# Side-chain swaps in a minibinder for a NadR/Ttd14 AAA domain

The target comes from a NadR/Ttd14 AAA domain-containing protein of an unclassified Panagrolaimus.

Target sequence: MTKKTRNPPLKNAFSGKTTAQKQLQDLINIQYGNTWQSFIVSEASSLLYHGGVHRNALDEQQILQWQEDMVRLIFQLENSYENIAINEQKRNTLIICDRGAMDPKVFTSSEDDWSAILKNLGKTENDILDEYKAVIQLYTAPK

Starting binder sequence: HLFVLDMYSRNDGKESFSHVEIDPDDVDDDDDDDDDDSEETRRRKEMKAMMLQIKIPQQFVVELLMSSSDPIIKILM

This is the structural model for those sequences.
Amino acid sequence: MTKKTRNPPLKNAFSGKTTAQKQLQDLINIQYGNTWQSFIVSEASSLLYHGGVHRNALDEQQILQWQEDMVRLIFQLENSYENIAINEQKRNTLIICDRGAMDPKVFTSSEDDWSAILKNLGKTENDILDEYKAVIQLYTAPK
Amino acid sequence: HLFVLDMYSRNDGKESFSHVEIDPDDVDDDDDDDDDDSEETRRRKEMKAMMLQIKIPQQFVVELLMSSSDPIIKILM
């Protein structure tokens, strides 16, 4: 039986993205620490990869369910940090998210499937996009 | 290649955009005495250059933190 594969995300142990997230958190703590705190929300899919999931071995039905499950997990991680922040009485909170809840859409094969995921979540696409006040992208470009 | 930092925010209808390009070949690196041209050595030099040069513009941070009345701000990074 021929195994259907997709290219896995390129592992980068020295990603500048993680370094930039830590630099921002350090800036907040050092220069704004009297009035702000900050949290970094790590990539949700990494928890499952660490647990032994090989994404390239999943069939289409597993991948579809995976996308809905990832959206739910991303929200739960973000909500957990938000709940800590809500109970903070002295400081505002910056939550730095490595991946947003719209990320699983990229890997959903049809708009009908994505719409079904949103319906199951009870959310619109704008509900998800409006959660994030800013986007900071780090990438490489040719000279 | 260049490292690029694009920063976009939208808060209360006010938009802000910043674009920073970092050329690792232009970074001042005082310990650049390695004559090994391997891919691993090149990656380490690029990572070191990025770590030394990544600075989120202070004005972007000020606008992000100070222009919102919301005590909790989430961002994508």

All structures and effects on binding here are computed, and none has been tested experimentally.

## Asp70 to asparagine, Ile75 to leucine

Problem: How do asparagine in place of the binder's Asp70 and leucine in place of Ile75 change affinity?

Solution: They probably leave it unchanged, so the starting binder remains the working design. Loop position 70 loses a marginal contact with target Lys133. On its strand, Leu75 keeps the backbone hydrogen bonds to target Ile95 and Cys97 while trading Leu94 and Ile96 for Val135 and Ile136, apparently an even hydrophobic exchange.

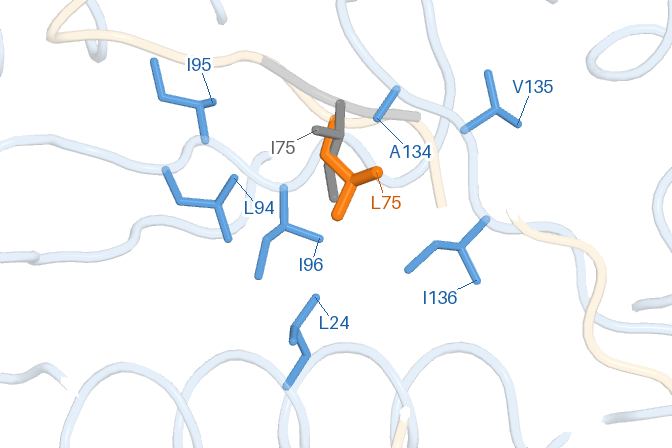
Leucine (orange) in place of Ile75 (gray), with target residues in blue, including Leu94, Ile96 and Ile136. Throughout, dashed lines are the polar contacts of just the one model drawn; some don't hold up in repeat predictions, and the text doesn't count them.

## Ile56 to serine

Problem: Does serine in place of Ile56 make the binder–target association less stable?

Solution: No, the predicted association becomes more stable, and this variant becomes the working design. Ile56, in the binder's helix, rests against target Leu24, whereas serine has no lasting partner. The pose shifts, taking binder Leu2 from target Ala141 and Lys143 to Tyr132, Ala134 and Val135. A smaller side chain may let the binder settle differently, but the local contacts don't explain the gain.

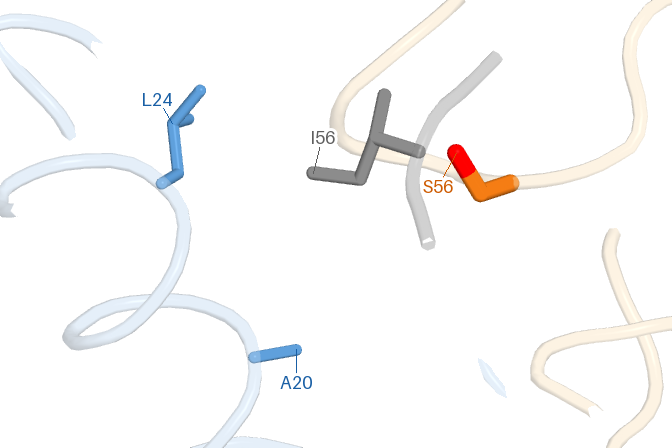
Serine in place of Ile56, with target Ala20 and Leu24.

## Phe60 to histidine

Problem: What is the impact of histidine in place of Phe60 on binding strength?

Solution: Predicted binding strength falls sharply, and the swap is dropped. From the helix, Phe60 covers target Ala134 and Ile136. The histidine variant cannot be placed reliably on the target, so its contacts are unknown. A polar ring plausibly suits this greasy patch poorly.

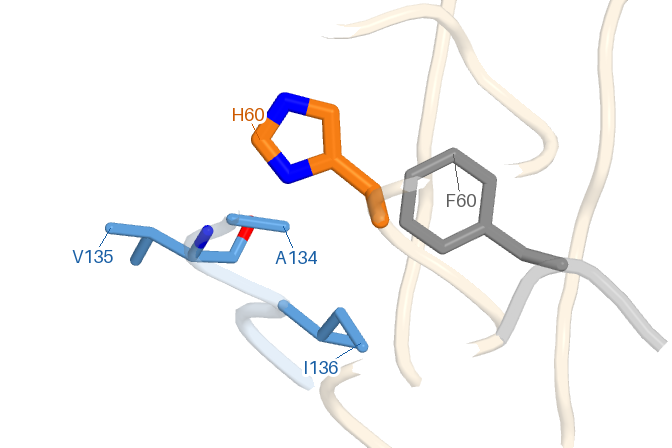
Histidine in place of Phe60, overlaid on the earlier pose, with target Ala134, Val135 and Ile136.

## His1 to serine, Met51 to glutamine

Problem: How do serine in place of His1 and glutamine in place of Met51 affect affinity?

Solution: They probably raise it, and both join the working design. His1 only grazes target Lys133, and Ser1 is just as loosely held near Thr140, Ala141 and Lys143. In the helix, Met51 has no regular partner, while Gln51 brushes target Leu10.

The pose shifts again, restoring binder Leu2's backbone hydrogen bond to target Ala141 and its contact with Lys143. That strand pairing may account for the gain, though neither swap can be credited alone.

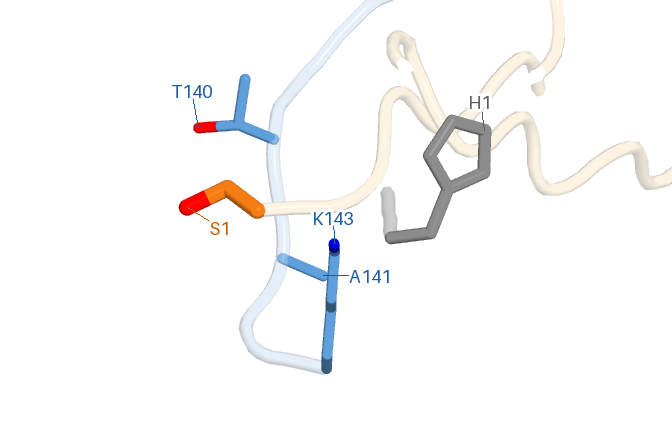
Serine in place of His1, with the old binder overlaid on the new pose, near target Thr140, Ala141 and Lys143.

## Asp28 to glutamate

Problem: Does glutamate in place of Asp28 weaken the association?

Solution: No, modeled stability is about the same, and Asp28 stays. This loop aspartate has no consistent target contact. The longer glutamate reaches target Lys4, but without a salt bridge the touch seems to add little.

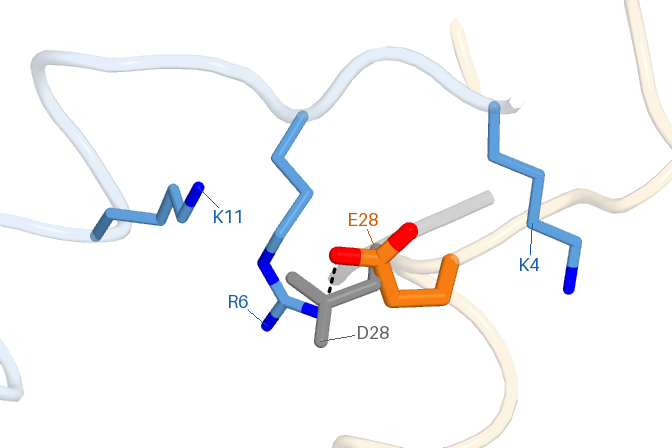
Glutamate in place of Asp28, with target Lys4, Arg6 and Lys11.

## Asp6 to serine

Problem: What does serine in place of Asp6 do to binding strength?

Solution: Binding is predicted to weaken, so Asp6 stays. Both residues pair with the backbone of target Gln137 from the binder's first strand. Aspartate also hydrogen-bonds to target Tyr139, whereas the shorter serine bonds to Gln137 instead. Losing touch with the tyrosine may be the cost. Some contacts form elsewhere, but binder Leu2 and Asp23 both let go of target Lys143.

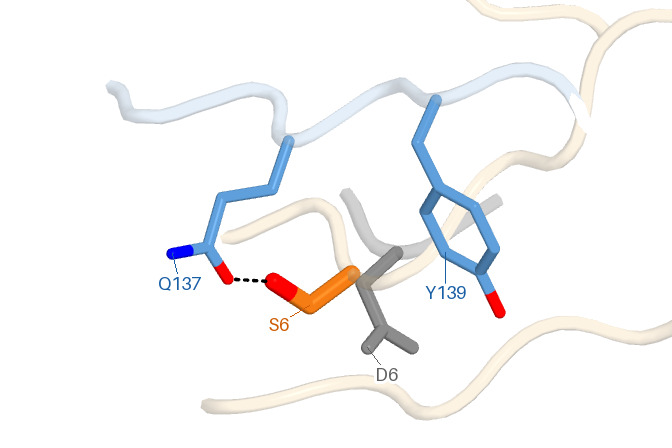
Serine in place of Asp6, with target Gln137 and Tyr139.

## Lys74 to arginine

Problem: How does arginine in place of Lys74 change affinity?

Solution: It probably lowers it, and the lysine is kept. This strand residue forms salt bridges with target Glu78, Glu82 and Glu131. Arginine retains all three and adds a hydrogen bond to Asn79, but no longer nestles against Glu82, Cys97 or Glu131. Its broad, flat tip may fit this acidic pocket less snugly than lysine's compact amine.

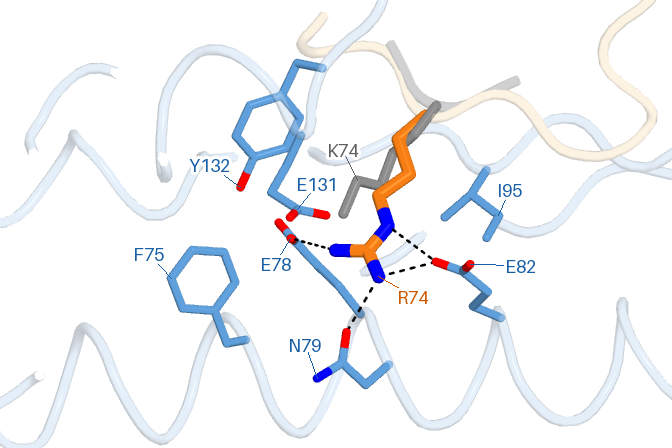
Arginine in place of Lys74, with target Glu78, Asn79, Glu82 and Glu131.

## Val27 to proline

Problem: Is the complex less stable with proline in place of Val27?

Solution: No, computed stability holds about level, and the swap is set aside. Neither residue keeps contact with the target, and this loop appears to accommodate proline's rigid backbone.

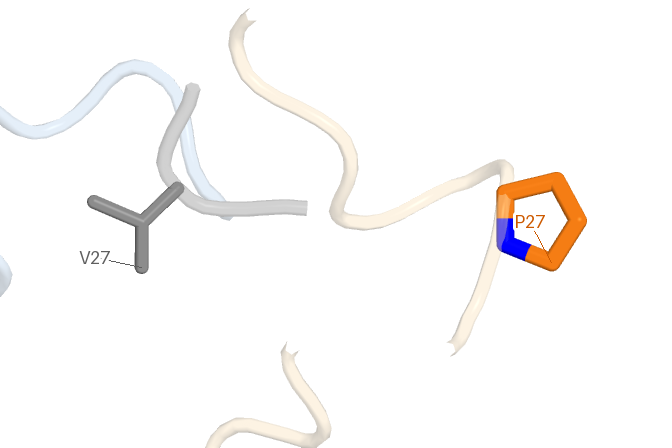
Proline in place of Val27, with the old binder overlaid on the new pose and no target residue close enough to show.

## Gln58 to leucine, Ile75 to valine

Problem: What is the impact of leucine in place of Gln58 together with valine in place of Ile75?

Solution: Predicted binding strength decreases, and neither swap is kept. From the helix, Gln58 hydrogen-bonds to the backbone of target Ala20 and lies against Leu24 and Leu27. Leucine cannot form that bond and touches only target Gln23. Val75 preserves isoleucine's contacts and adds target Ile136. Position 58 therefore looks the likelier cause, although the two swaps are not tested separately.

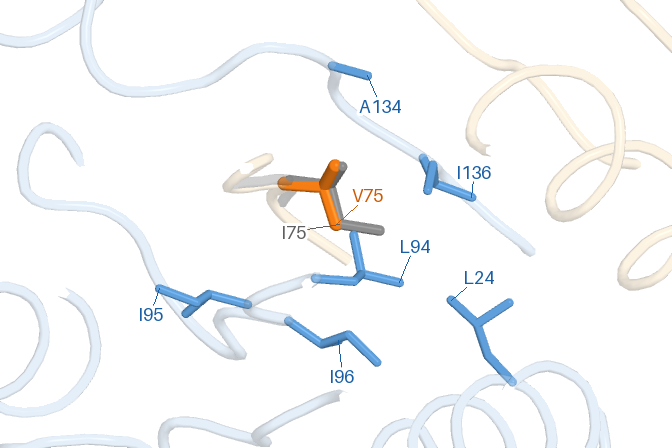
Valine in place of Ile75, with target Leu94, Ile96, Ala134 and Ile136.

## Pro71 to glutamate

Problem: How does affinity respond to glutamate in place of Pro71?

Solution: It probably stays the same, and Pro71 remains. This loop position hydrogen-bonds to target Thr93 through its backbone, which either residue can do.

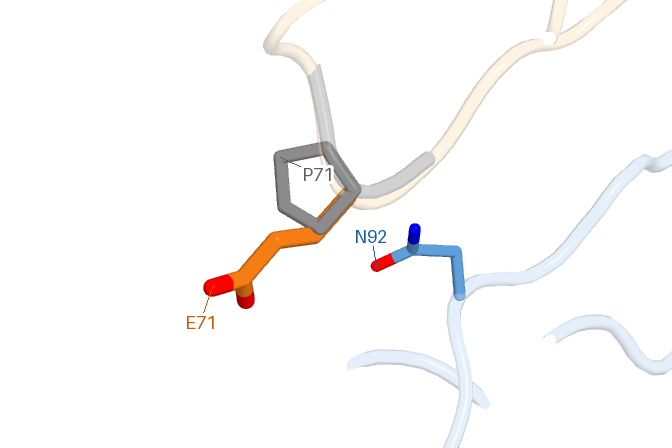
Glutamate in place of Pro71, beside target Asn92.

## Pro57 to phenylalanine

Problem: Does phenylalanine in place of Pro57 destabilize the association?

Solution: No, the association is predicted to become more stable, and Phe57 enters the working design. Proline touches target Ala13 and Ile136, while phenylalanine spans Ala20, Leu24 and Ile136. The large ring likely fills the hydrophobic space between the target's helix and strand, and removing proline may also favor the binder's own helix.

Nearby, binder Gln53 gains contact with target Leu138 and a hydrogen bond to the backbone of Tyr139. Binder Gln58 loses its bond to target Ala20, so that bond appears dispensable here.

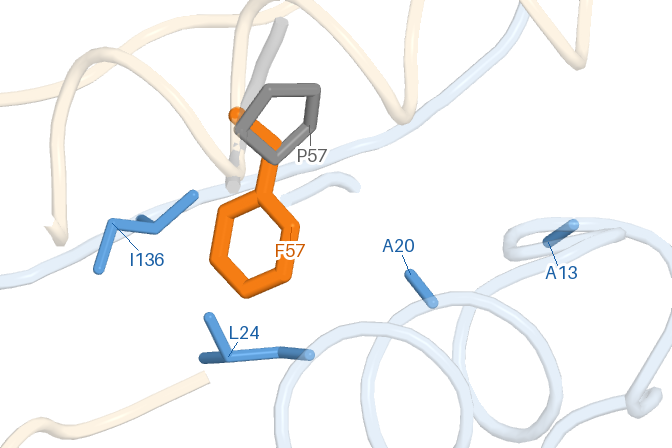
Phenylalanine in place of Pro57, with target Ala13, Ala20, Leu24 and Ile136.

## Leu2 to aspartate, Ile73 to valine

Problem: What do aspartate in place of Leu2 and valine in place of Ile73 do to binding strength?

Solution: Modeled binding strength is essentially unaffected, and neither is adopted. Asp2 gives up contact with target Lys143 but keeps the backbone bond to Ala141. Val73, like isoleucine, sits against target Trp36 and Lys133 and pairs with Thr93 and Ile95. Intact pairing along both strands may explain the tolerance.

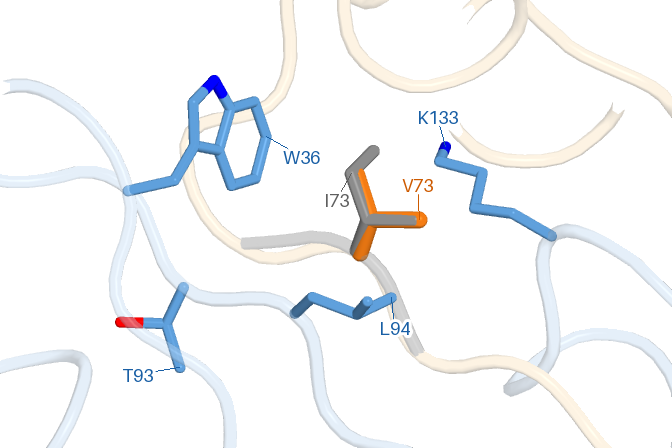
Valine in place of Ile73, with target Trp36, Thr93, Leu94 and Lys133.

## Asn11 to leucine

Problem: How does leucine in place of Asn11 change affinity?

Solution: It probably makes little difference, so Asn11 stays. Both residues only skim target Lys133 from the first strand, which seems to leave leucine little surface to bury.

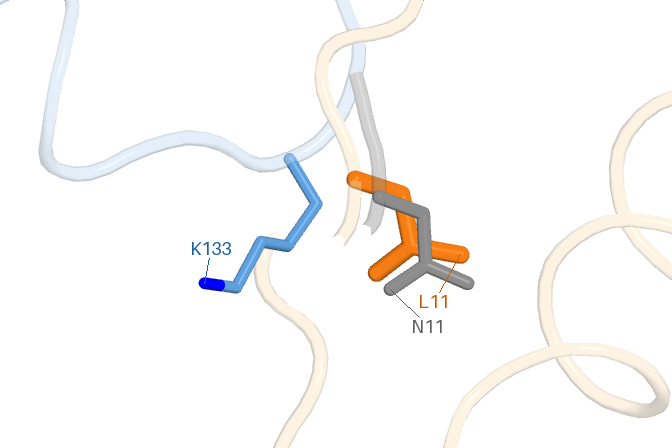
Leucine in place of Asn11, near target Lys133.

## Leu76 to valine

Problem: Does valine in place of Leu76 make the complex less stable?

Solution: No, expected stability is about the same, and Leu76 remains. Valine trades target Gly100 for Cys97 and still touches Arg99, Tyr132 and Val135. Branched valine suits strands, and the backbone bonds to target Ala134 and Ile136 persist.

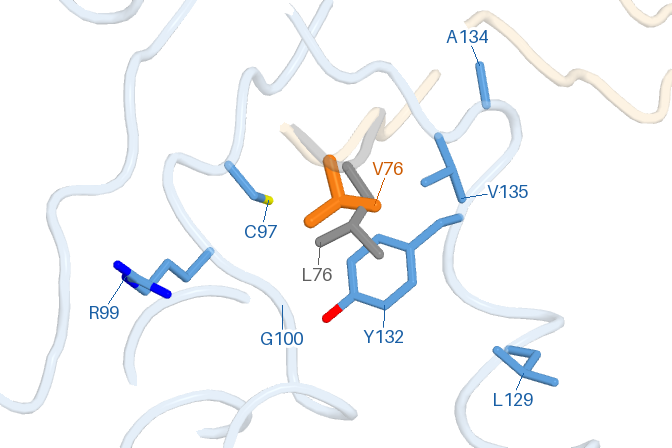
Valine in place of Leu76, with target Cys97, Arg99, Gly100, Tyr132 and Val135.

## Asp70 to glutamate

Problem: What is the impact of glutamate in place of Asp70 on binding strength?

Solution: Predicted binding strength holds steady, and the working design is unchanged. Asp70 now forms a salt bridge with target Lys133, and glutamate does likewise. The loop presumably absorbs the extra length.

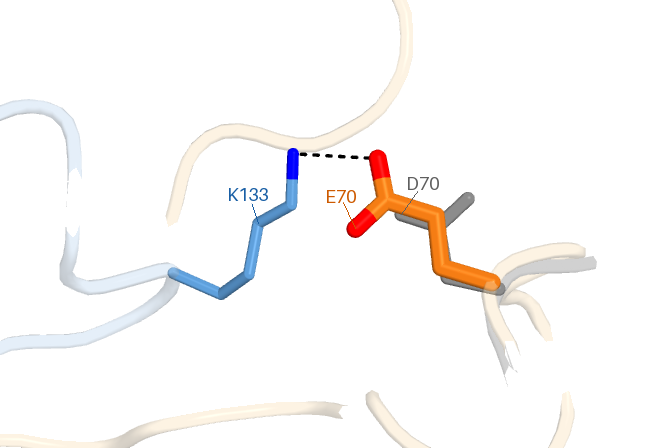
Glutamate in place of Asp70, with target Lys133.

## Val4 to lysine, Asp6 to leucine

Problem: How do lysine in place of Val4 and leucine in place of Asp6 change affinity?

Solution: They probably leave it as it is, and neither is carried forward. Both strand positions keep their backbone bonds and lie against target Tyr139, with Lys4 also reaching Ala141. Leu6 loses aspartate's hydrogen bond to the tyrosine but, unlike the earlier serine, still touches it. Contact with Tyr139 may matter more than the bond itself, though Lys4 could be compensating.

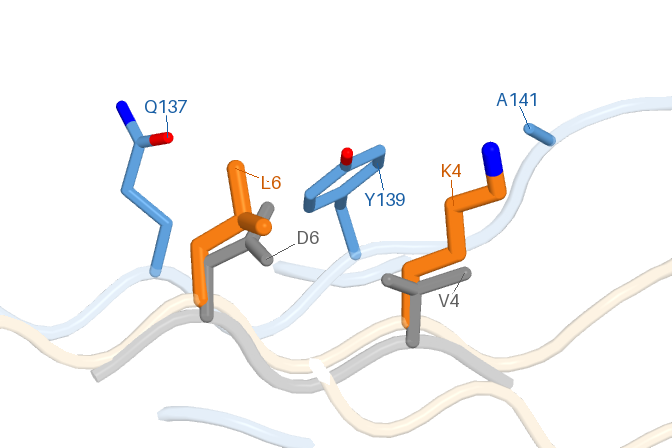
Lysine in place of Val4 and leucine in place of Asp6, with target Gln137, Tyr139 and Ala141.

## Phe3 to tyrosine

Problem: Does tyrosine in place of Phe3 loosen the association?

Solution: No, computed stability is much the same, and Phe3 stays. Either ring leans on target Thr140 from the first strand, and the added hydroxyl finds no hydrogen-bond partner on the target.

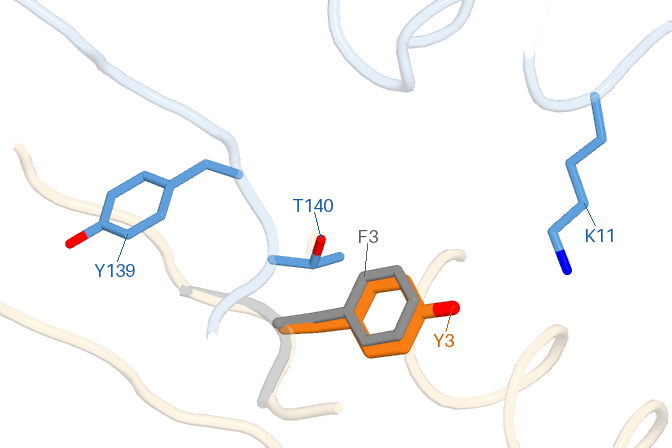
Tyrosine in place of Phe3, with target Lys11, Tyr139 and Thr140.

## Asp70 to glutamate, Leu76 to glutamine

Problem: What do glutamate in place of Asp70 and glutamine in place of Leu76 do to binding strength?

Solution: Binding is predicted to be about as strong, and both are set aside. Glu70 again preserves the salt bridge to target Lys133. Gln76 keeps the strand pairing and most of leucine's neighbors, losing target Arg99 but hydrogen-bonding to Asp103. That polar partner may offset the lost hydrophobic contact.

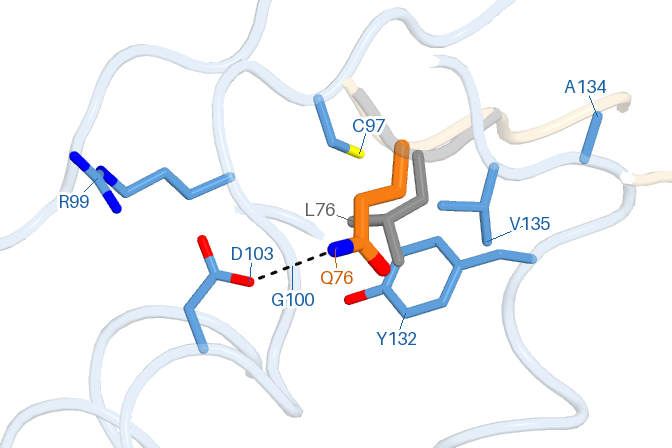
Glutamine in place of Leu76, with target Arg99, Asp103, Tyr132 and Val135.

## The final design

The best design carries serine in place of His1 and Ile56, glutamine in place of Met51, and phenylalanine in place of Pro57. It is predicted to bind far better than the starting binder, and its interface is modeled with confidence.

Final binder sequence: SLFVLDMYSRNDGKESFSHVEIDPDDVDDDDDDDDDDSEETRRRKEMKAMQLQIKSFQQFVVELLMSSSDPIIKILM

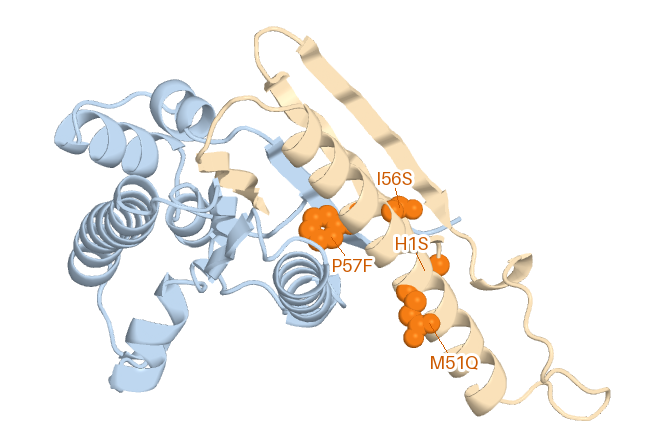
The final complex, with the target in pale blue, the binder in pale orange and side chains that differ from the start as orange spheres.

## What this target wants from a binder

The predictions favor extensive backbone pairing. Binder residues 2 to 10 run along target Lys133 to Ala141, and residues 71 to 77 pair with Thr93 to Arg99 on one side and Lys133 to Ile136 on the other. Aliphatic side chains suit binder positions 73 and 75, position 76 also accepts glutamine, and position 6 seems to need enough reach to touch target Tyr139.

On the binder's helix, they favor phenylalanine at 57 and 60, over the hydrophobic surface around target Leu24 and Ile136, and serine over isoleucine at 56. Among charged residues, lysine at 74 best suits the pocket of target Glu78, Glu82 and Glu131, while either acid at 70 can meet Lys133.

The models argue against histidine at 60 most strongly, and also against arginine at 74, serine at 6, and leucine at 58 combined with valine at 75. The swaps tried at binder positions 3, 11, 27, 28 and 71 make little predicted difference.